Tuning an antibody Fv against a bacterial single-stranded DNA-binding protein

The target is a bacterial single-stranded DNA-binding protein, with this sequence: MNNITNDCRFLGRLVSDPNLIKTKNDVDLVTFTLAIPEYRKERTGEKKRNVSYFDFEAWDTGATTIAKYSRKGDEIFVHASARPNNWTDKAGRKNYQVKFRVKEFKLFNYHSDDKETGDTQEEEVTQEEFNTV

The starting antibody Fv has these VH and VL sequences: VH: QVQLQQSGAELMKPGASVKISCKSTGYNFANYNMEWIKQRPGHGLEWIGEILPLFDRTNYNEKFKGKATFTADTSSNTAYMQLSSLTFEDSAVYYCARNLLPPPGSGDPYWGQGTSVTVSS VL: DIVMTQSPSSLSASLGGRVTITCKASQDIIDFLGWYQHRPGKGPRLLIHYANMLRPGIPSRFSGGGSGRDYSFNISNLEPEDIATYYCLQGDRRNTFGGGTKLEIK

Folding the sequences together gives this model.
Amino acid sequence: MNNITNDCRFLGRLVSDPNLIKTKNDVDLVTFTLAIPEYRKERTGEKKRNVSYFDFEAWDTGATTIAKYSRKGDEIFVHASARPNNWTDKAGRKNYQVKFRVKEFKLFNYHSDDKETGDTQEEEVTQEEFNTV
Amino acid sequence: QVQLQQSGAELMKPGASVKISCKSTGYNFANYNMEWIKQRPGHGLEWIGEILPLFDRTNYNEKFKGKATFTADTSSNTAYMQLSSLTFEDSAVYYCARNLLPPPGSGDPYWGQGTSVTVSS
Amino acid sequence: DIVMTQSPSSLSASLGGRVTITCKASQDIIDFLGWYQHRPGKGPRLLIHYANMLRPGIPSRFSGGGSGRDYSFNISNLEPEDIATYYCLQGDRRNTFGGGTKLEIK
């Protein structure tokens, strides 16, 4: 079976700067949370927005790219697979959660006509192609 | 446990410069923005800006460009803010903080104890 | 920079009463909004994040709401410990505190 049996797509905004760490095996790992807005039309014709929050992880060069070029509020598009994230806490309670492992992503430039480069060391964000992790 | 320990109170003259330190423990210093906040008596909280030590990436409130300069020393896990050309309006308590608006499911913000800077002749 | 307009700048209320504080953003901040309490002699404390999510350990008499550009913060059943200045904080790319609301209890 070579079909996409676990394939999720998200367009959302970072709720905080990505968290870059190195694992025990000296591999880069980034974690981040996206705010995913969904709109629906109310019976009155008014547009209503609900926001969901999902957790993501990316590895290796994708991790360092996301960490370097993304910050809180930035929009990112991700292709991910859903992964179980289960554990038993110190109180013995079982926790059943989902994390999304990034397969591909696209970063979007944030530009303001008033933004100066002198106080921001953020480098130019590449938007030409998806980055694969 | 995360801790942010700031340098002590400063009494300064107008026109001088001061450098405030914020030493951190209990987390990976390089990977998180250090936030700087000003609080004058009778005035509200003002965000001065932030530095991400890993990439030496700064982000300043426009009001404080030219007034504040951030640096970070990853070998000592210490962030610094320098205030230049001090005036009486720079008299305030200055805070360092981490994680001012945490994502859902994450821990609380951490604030330093504050550093009082008094500018008088 | 995003401007946060917080209202009112001060207010006075009775014990056990209810108050409402509002913040209006100059653009849609997609719920990247927190509410801080700053009591005299204490450090700032985050009560609510992402518009309506109560932080652990914060009493349920505090609440937040709104979306887009318009946000509100409510305290019910006012207690003496609620004497403080309250700030909204937006966190979309940069951080901006509202001007603050000084709460007095008469």
């Amino acid at each position: 079976m070579n079909n996409i049996t676990n394939d999720c797509r998200f367009l959302g905004r970072l709720v905080s700067d990505p968290n870059l760490i190195k694992t025990k095996n000296d591999v880069d790992l980034v974690t981040f949370t996206l705010a995913i807005p969904e709109y629906r039309k109310e019976r009155t014709g008014e547009k209503k927005r609900n926001v969901s929050y999902f957790d993501f992880e990316a590895w290796d060069t994708g991790a360092t790219t996301i960490a370097k070029y993304s910050r809180k509020g930035d929009e990112i598009f991700v292709h991910a697979s859903a992964r179980p994230n289960n554990w038993t806490d110190k109180a013995g309670r079982k926790n059943y959660q989902v994390k999304f492992r990034v397969k591909e992503f696209k970063l979007f430039n944030y530009h303001s006509d008033d933004k100066e480069t002198g106080d921001t060391q953020e480098e130019e964000v590449t938007q030409e192609e998806f980055n694969t992790v | 446990q995360v801790q942010l320990q700031q340098s002590g109170a400063e009494l300064m003259k107008p026109g001088a410069s001061v450098k405030i330190s914020c030493k951190s423990t209990g987390y990976n210093f390089a990977n998180y923005n250090m936030e700087w906040i000003k609080q004058r008596p009778g005035h509200g909280l003002e965000w001065i800006g932030e530095i991400l030590p890993l990439f030496d990436r700064t982000n300043y409130n426009e009001k404080f460009k030219g007034k504040a300069t951030f640096t970070a020393d990853t070998s000592s896990n210490t962030a610094y803010m320098q205030l230049s050309s001090l005036t009486f309006e720079d008299s305030a308590v200055y805070y360092c903080a981490r994680n001012l608006l945490p994502p859902p499911g994450s821990g609380d913000p951490y604030w330093g104890q504050g550093t009082s800077v008094t500018v008088s002749s | 920079d995003i401007v946060m307009t917080q209202s009112p700048s001060s207010l006075s209320a009775s014990l056990g009463g209810r108050v409402t504080i509002t913040c209006k953003a100059s653009q849609d901040i997609i719920d990247f909004l927190g509410w801080y309490q700053h009591r005299p002699g204490k450090g700032p404390r985050l009560l609510i994040h992402y518009a309506n999510m109560l932080r652990p350990g914060i009493p349920s008499r505090f609440s937040g709401g709104g979306s887009g550009r318009d946000y509100s913060f409510n305290i019910s059943n006012l207690e003496p410990e609620d004497i403080a200045t309250y700030y909204c904080l937006q966190g979309d790319r940069r951080n901006t505190f509202g001007g603050g609301t000084k709460l007095e209890i008469k």

The site spans strands (including R13, N19, L20, R49 and Y53), loops (V15 to P18 and S70 to K72) and a helix (A67 and K68). Antibody residues carry a VH or VL label and are numbered sequentially along each chain; unlabelled residues belong to the target. All structures and binding effects here come from computation, and none has been measured. Each variant is built on the current lead, the best design so far, and compared with it.

What happens when VL R93S shortens an arginine in CDR-L3? Computed binding goes down sharply, and the starting design stays the lead. VL R93 rests against G73 and Y110, and its backbone hydrogen bonds to that of K72. The variant has no reliable pose, so its contacts are unknown. Serine could make the same backbone bond, which suggests that the long, charged side chain is what is missed.

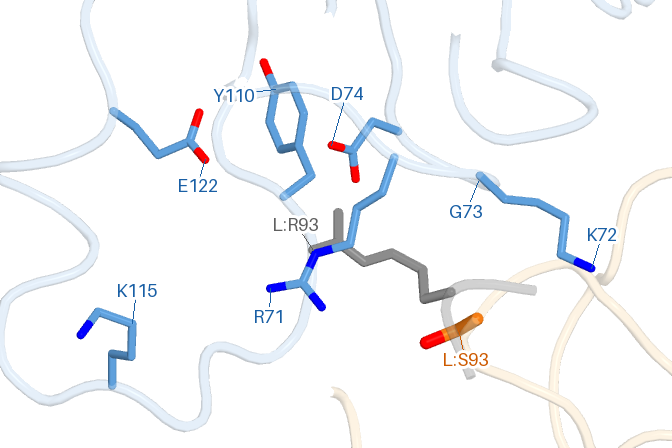
VL R93S near K72, G73 and Y110, with the old side chain in gray, the new one in orange and target residues in blue. In every panel, a dashed line is a polar contact in that particular model; the text counts only contacts that most of the models share.

How does VH N31S fare in CDR-H1? It comes out ahead in the prediction and becomes the current lead. Asparagine and serine both hydrogen bond to the backbone of L20, so the smaller residue does the same job. Elsewhere, VH R57 gains a hydrogen bond to the A67 backbone, while VH E50 comes near the like-charged D17. The local contact does not explain the gain, which may reflect a small adjustment across the interface.

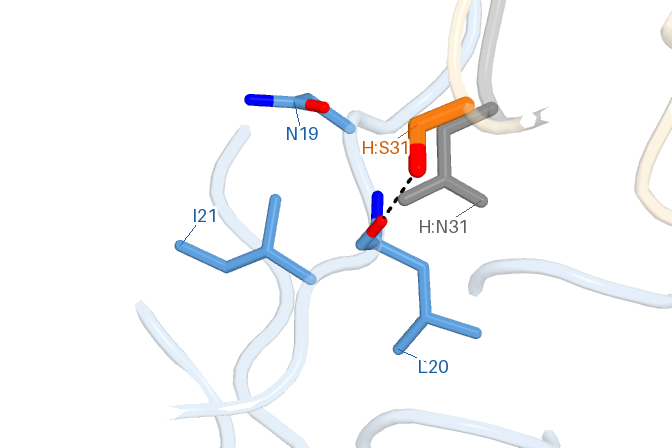
VH N31S beside N19, L20 and I21.

Can VH R57D reverse a charge in CDR-H2? The mutation is predicted to destabilize the complex severely, and it is dropped. VH R57 forms a salt bridge with D17, hydrogen bonds to the backbone of A67 and K68, and lies against R71 despite their shared charge. The variant cannot be placed with confidence. Aspartate might seem a good partner for R71, but it would probably repel D17, and it cannot donate those hydrogen bonds.

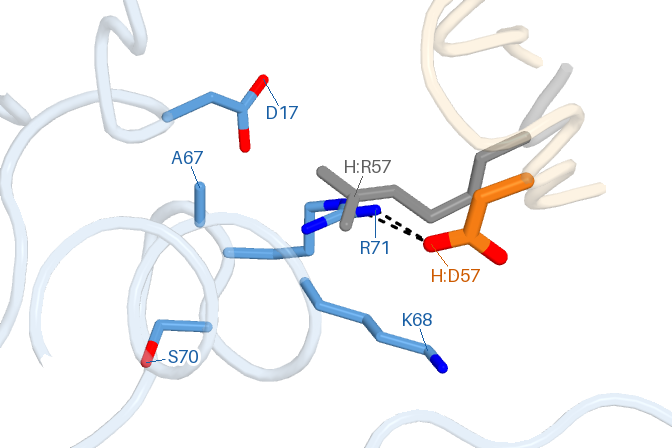
VH R57D among D17, A67, K68 and R71.

What about VH N33L/F55L with VL I30D? This variant falls far behind in the prediction, with no dependable pose, and is set aside. In the lead, VH N33 hydrogen bonds to D17, VH F55 lies on A67 and K68, and VL I30 touches R13, P37 and R49. The mutations remove a polar partner, shrink an aromatic surface and put a charge in place of a hydrophobic contact. Any of these could be costly, and their effects cannot be separated.

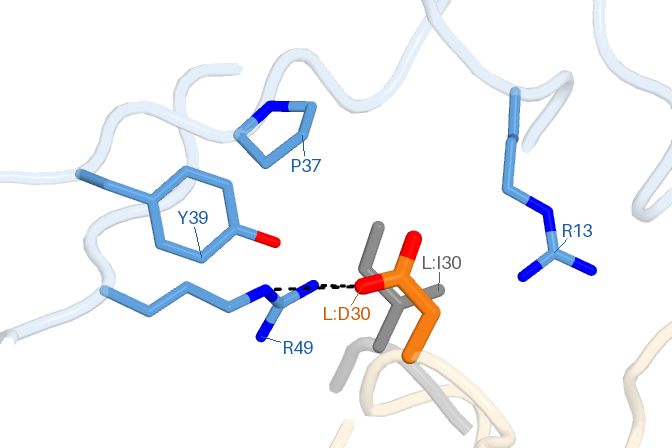
VL I30D near R13, P37 and R49.

Does VL R93S behave differently now that the lead carries VH S31? Again it is expected to reduce affinity greatly, and the arginine stays. In this lead VL R93 touches G73 and forms a salt bridge with D74, a pairing that serine cannot make. The variant once more lacks a trustworthy pose. The same result in two backgrounds strengthens the case for a long, basic side chain here.

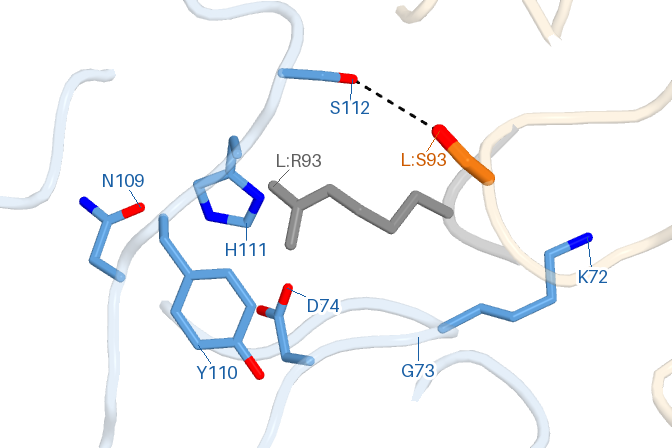
VL R93S near K72, G73 and D74.

What does VL Y50V do in CDR-L2? It is predicted to stabilize the complex and is carried forward. The tyrosine contacts V15 and Y53 and hydrogen bonds to the V15 backbone; valine keeps only the Y53 contact. VH S31 gains a backbone hydrogen bond to N19, while VL I30 loses touch with P37. The lost contacts do not account for an improvement, though a compact side chain may let the rest of the interface settle better.

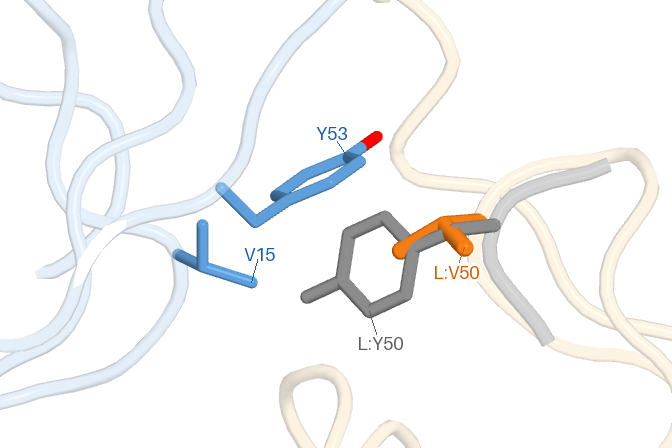
VL Y50V beside V15 and Y53.

Is VH P104A tolerated in CDR-H3? Computed binding goes down, so the proline is kept. Its ring sits against Y53, whereas alanine only grazes Y53 and D55. VH R57 also loses its bond to the K68 backbone. New polar contacts appear elsewhere, including a salt bridge from VH E50 to K72, but they do not compensate. Proline probably offers both a surface for the aromatic ring and a stiffer loop.

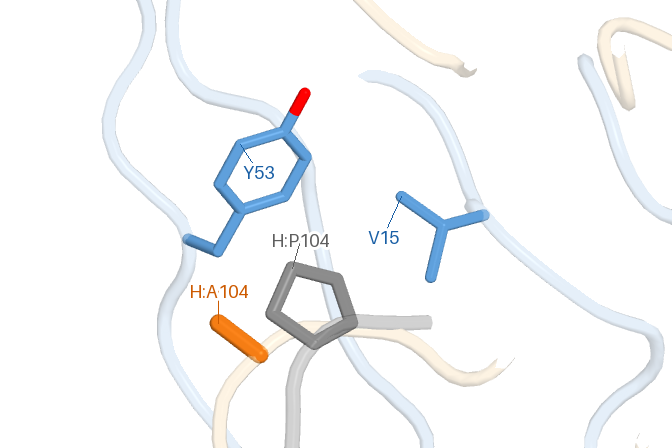
VH P104A near V15 and Y53.

How does that mutation fare in company, as VH S31R/F55Y/P104A? The combination is expected to reduce affinity steeply and is discarded, with no convincing pose to inspect. It puts a bulky arginine where VH S31 bonds to N19 and L20, adds a hydroxyl to the ring lying on A67 and K68, and removes the proline next to Y53. VH P104A alone has a smaller predicted cost, so the other mutations probably add to it, although neither can be singled out.

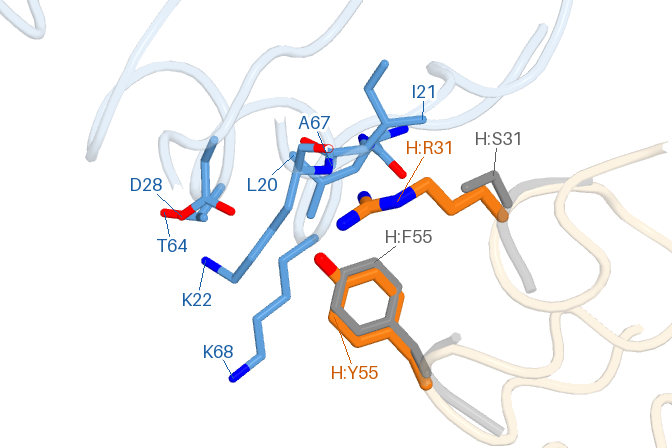
VH F55Y and S31R, laid onto the earlier design's pose, near L20, I21, A67 and K68.

What follows from VH L101F with VL I30L/N95Y? The trio is expected to enhance affinity, and all three mutations enter the current lead. VH F101 makes real contact with V15, which the leucine only brushed. VL L30 keeps the isoleucine's contact with R13 but gives up R49. VL Y95 replaces a hydrogen bond to K72 with packing against that lysine, and VH E50 gains a salt bridge to it. Aromatic rings suit both a valine and the hydrocarbon stem of a lysine, but the credit belongs to the set.

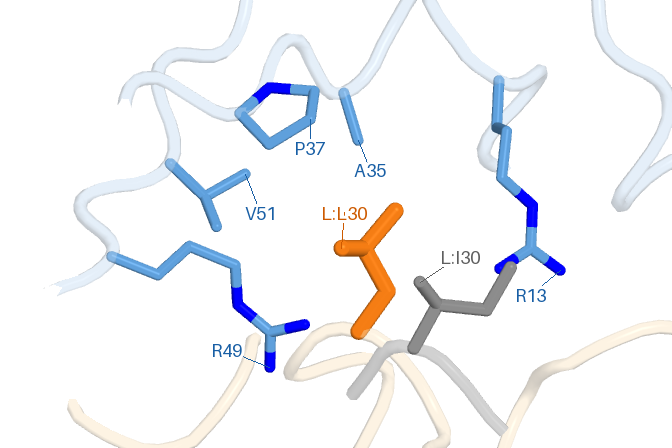
VL I30L near R13, P37 and R49.

And if VH N28L/F101K is combined with VL F32P? Computed binding stays about level, and the lead is unchanged. VH L28 settles against I21, which the asparagine hardly reached. VH K101 has no lasting contact in place of the ring on V15, and VL P32 gives up R13, V15 and A35 for a glancing touch on Y53. The pose shifts: the salt bridges from VH E50 to K72 and VL D31 to R49 disappear, while VL I29 and VL D31 hydrogen bond to R49 and Y53, respectively. Gains in this new arrangement may offset the losses.

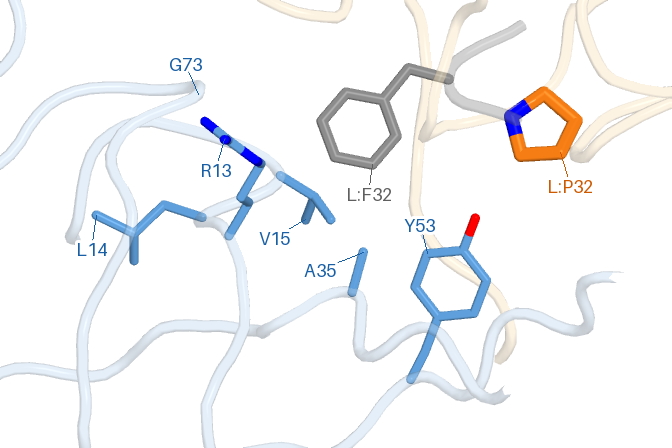
VL F32P near R13, V15, A35 and Y53.

Can VL Y95S stand in for the tyrosine? It comes out behind in the prediction and is not kept. Serine hydrogen bonds to K72, as the original asparagine did, but loses the ring's packing. VL M53 also leaves Y53, while VL F32 picks up L14. The comparison suggests that covering the lysine is worth more here than a small polar contact.

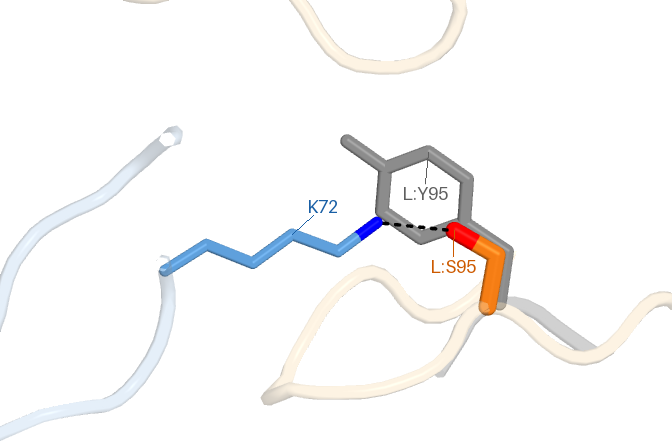
VL Y95S beside K72.

What does VL F32Q do in CDR-L1? The mutation is predicted to destabilize the complex, so phenylalanine remains. Glutamine trades the ring's contacts with R13, V15 and A35 for a hydrogen bond to Y53. The salt bridges from VH E50 to K72 and VL R93 to D74 are lost too, as is the VL M53 contact with Y53. In this pose the largely nonpolar patch seems to prefer a ring; the earlier proline variant gave up the ring at no net predicted cost, but with two other mutations and a shifted pose.

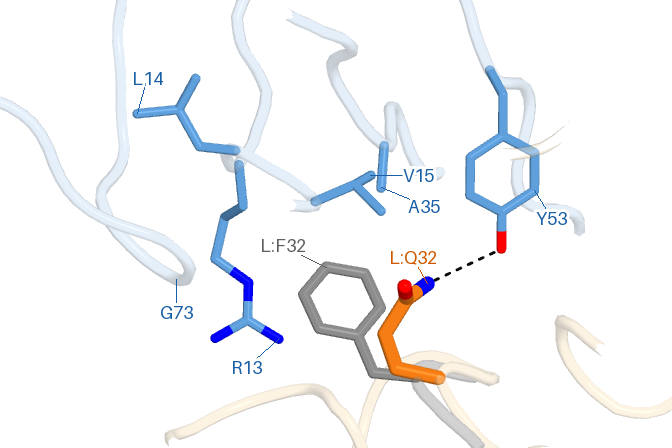
VL F32Q near R13, V15, A35 and Y53.

How does a larger side chain fare, with VH P104L? Computed binding falls, and the proline stays. Leucine keeps the Y53 contact, reaches T33 and adds a backbone hydrogen bond to it. However, the neighboring VH P103 loses V15 and T33, and VL M53 loses Y53. With both a smaller and a larger replacement behind in the prediction, the likely lesson is that proline holds this loop in a useful shape.

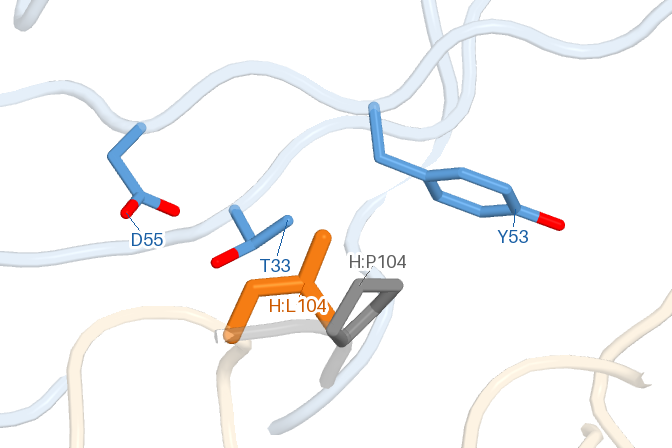
VH P104L near T33, Y53 and D55.

What is the effect of VH Y32Q in CDR-H1? It is expected to reduce affinity and is left out. The tyrosine lies against N19, which glutamine scarcely reaches. VH S31 loses its backbone bond to N19, and VH L54 comes away from L20. The ring appears to steady several contacts along this strand, which a flexible amide does not.

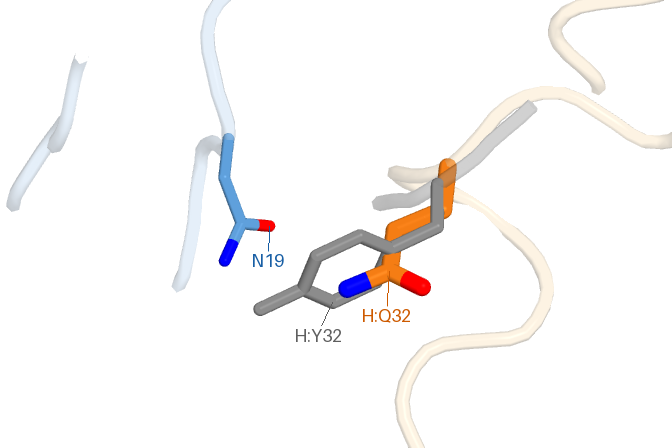
VH Y32Q beside N19.

Would a hydrophobic residue serve, as in VL Y95V? Computed binding drops a long way, and the tyrosine is retained. Valine makes only marginal contact with K72, and a new contact between VL F32 and L14 does not make up for it. Tyrosine packs against the lysine and serine at least hydrogen bonds to it. Valine does neither, which may explain its larger predicted penalty.

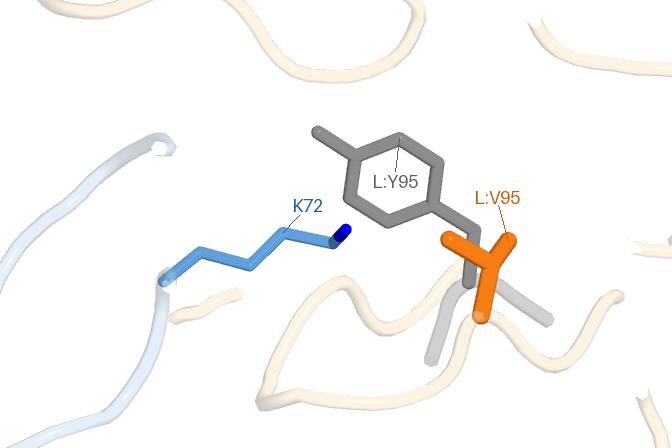
VL Y95V beside K72.

What happens when VL D92L removes a charge from CDR-L3? Affinity is expected to stay much the same, and the lead keeps its aspartate. The salt bridge to R13 disappears, and leucine only skims K72 and G73. VL F32 exchanges R13 for L14, and VL R93 gains a hydrogen bond to the K72 backbone. Either the salt bridge contributes little, or these adjustments cover its loss.

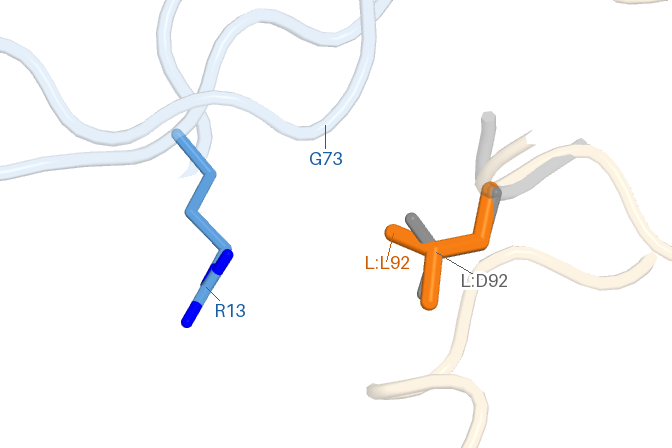
VL D92L near R13 and G73.

The best design overall carries VH N31S/L101F and VL I30L/Y50V/N95Y. It comes out far ahead of the start in the prediction, although its modelled interface is only moderately certain.

Its sequences are: VH: QVQLQQSGAELMKPGASVKISCKSTGYNFASYNMEWIKQRPGHGLEWIGEILPLFDRTNYNEKFKGKATFTADTSSNTAYMQLSSLTFEDSAVYYCARNLFPPPGSGDPYWGQGTSVTVSS VL: DIVMTQSPSSLSASLGGRVTITCKASQDILDFLGWYQHRPGKGPRLLIHVANMLRPGIPSRFSGGGSGRDYSFNISNLEPEDIATYYCLQGDRRYTFGGGTKLEIK

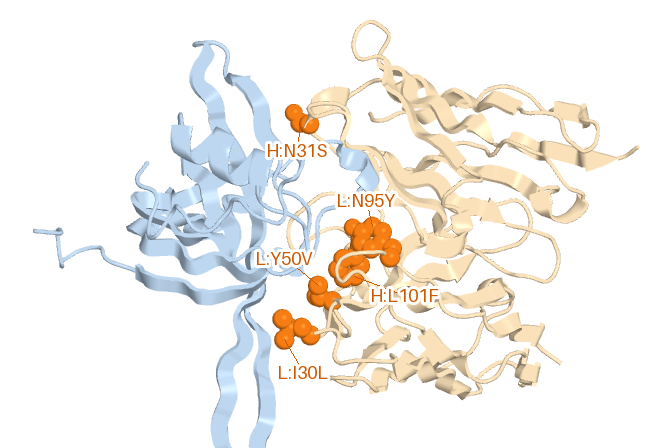
The whole final complex, with the target in pale blue, the antibody in pale orange and side chains that differ from the start as orange spheres.

The predictions favor two arginines as anchors: VH R57, reaching D17 and the backbone of A67 and K68, and VL R93, beside G73 and D74. They favor aromatic rings at VL Y95 against K72, VH Y32 against N19, and VL F32 over R13, V15 and A35. Near Y53 they prefer a rigid proline at VH 104 and a compact valine at VL 50, and along the L20 backbone a small serine at VH 31. VH F101 on V15 and VL L30 on R13 are supported only as part of a combination, while the VL D92 salt bridge looks dispensable.

The changes to avoid, on these predictions, are reversing the charge at VH 57, shortening VL 93 to serine, replacing the proline at VH 104, and putting a short hydrophobic residue at VL 95. Trading a well-seated ring for a lone hydrogen bond is also disfavored at VL 32 and VL 95.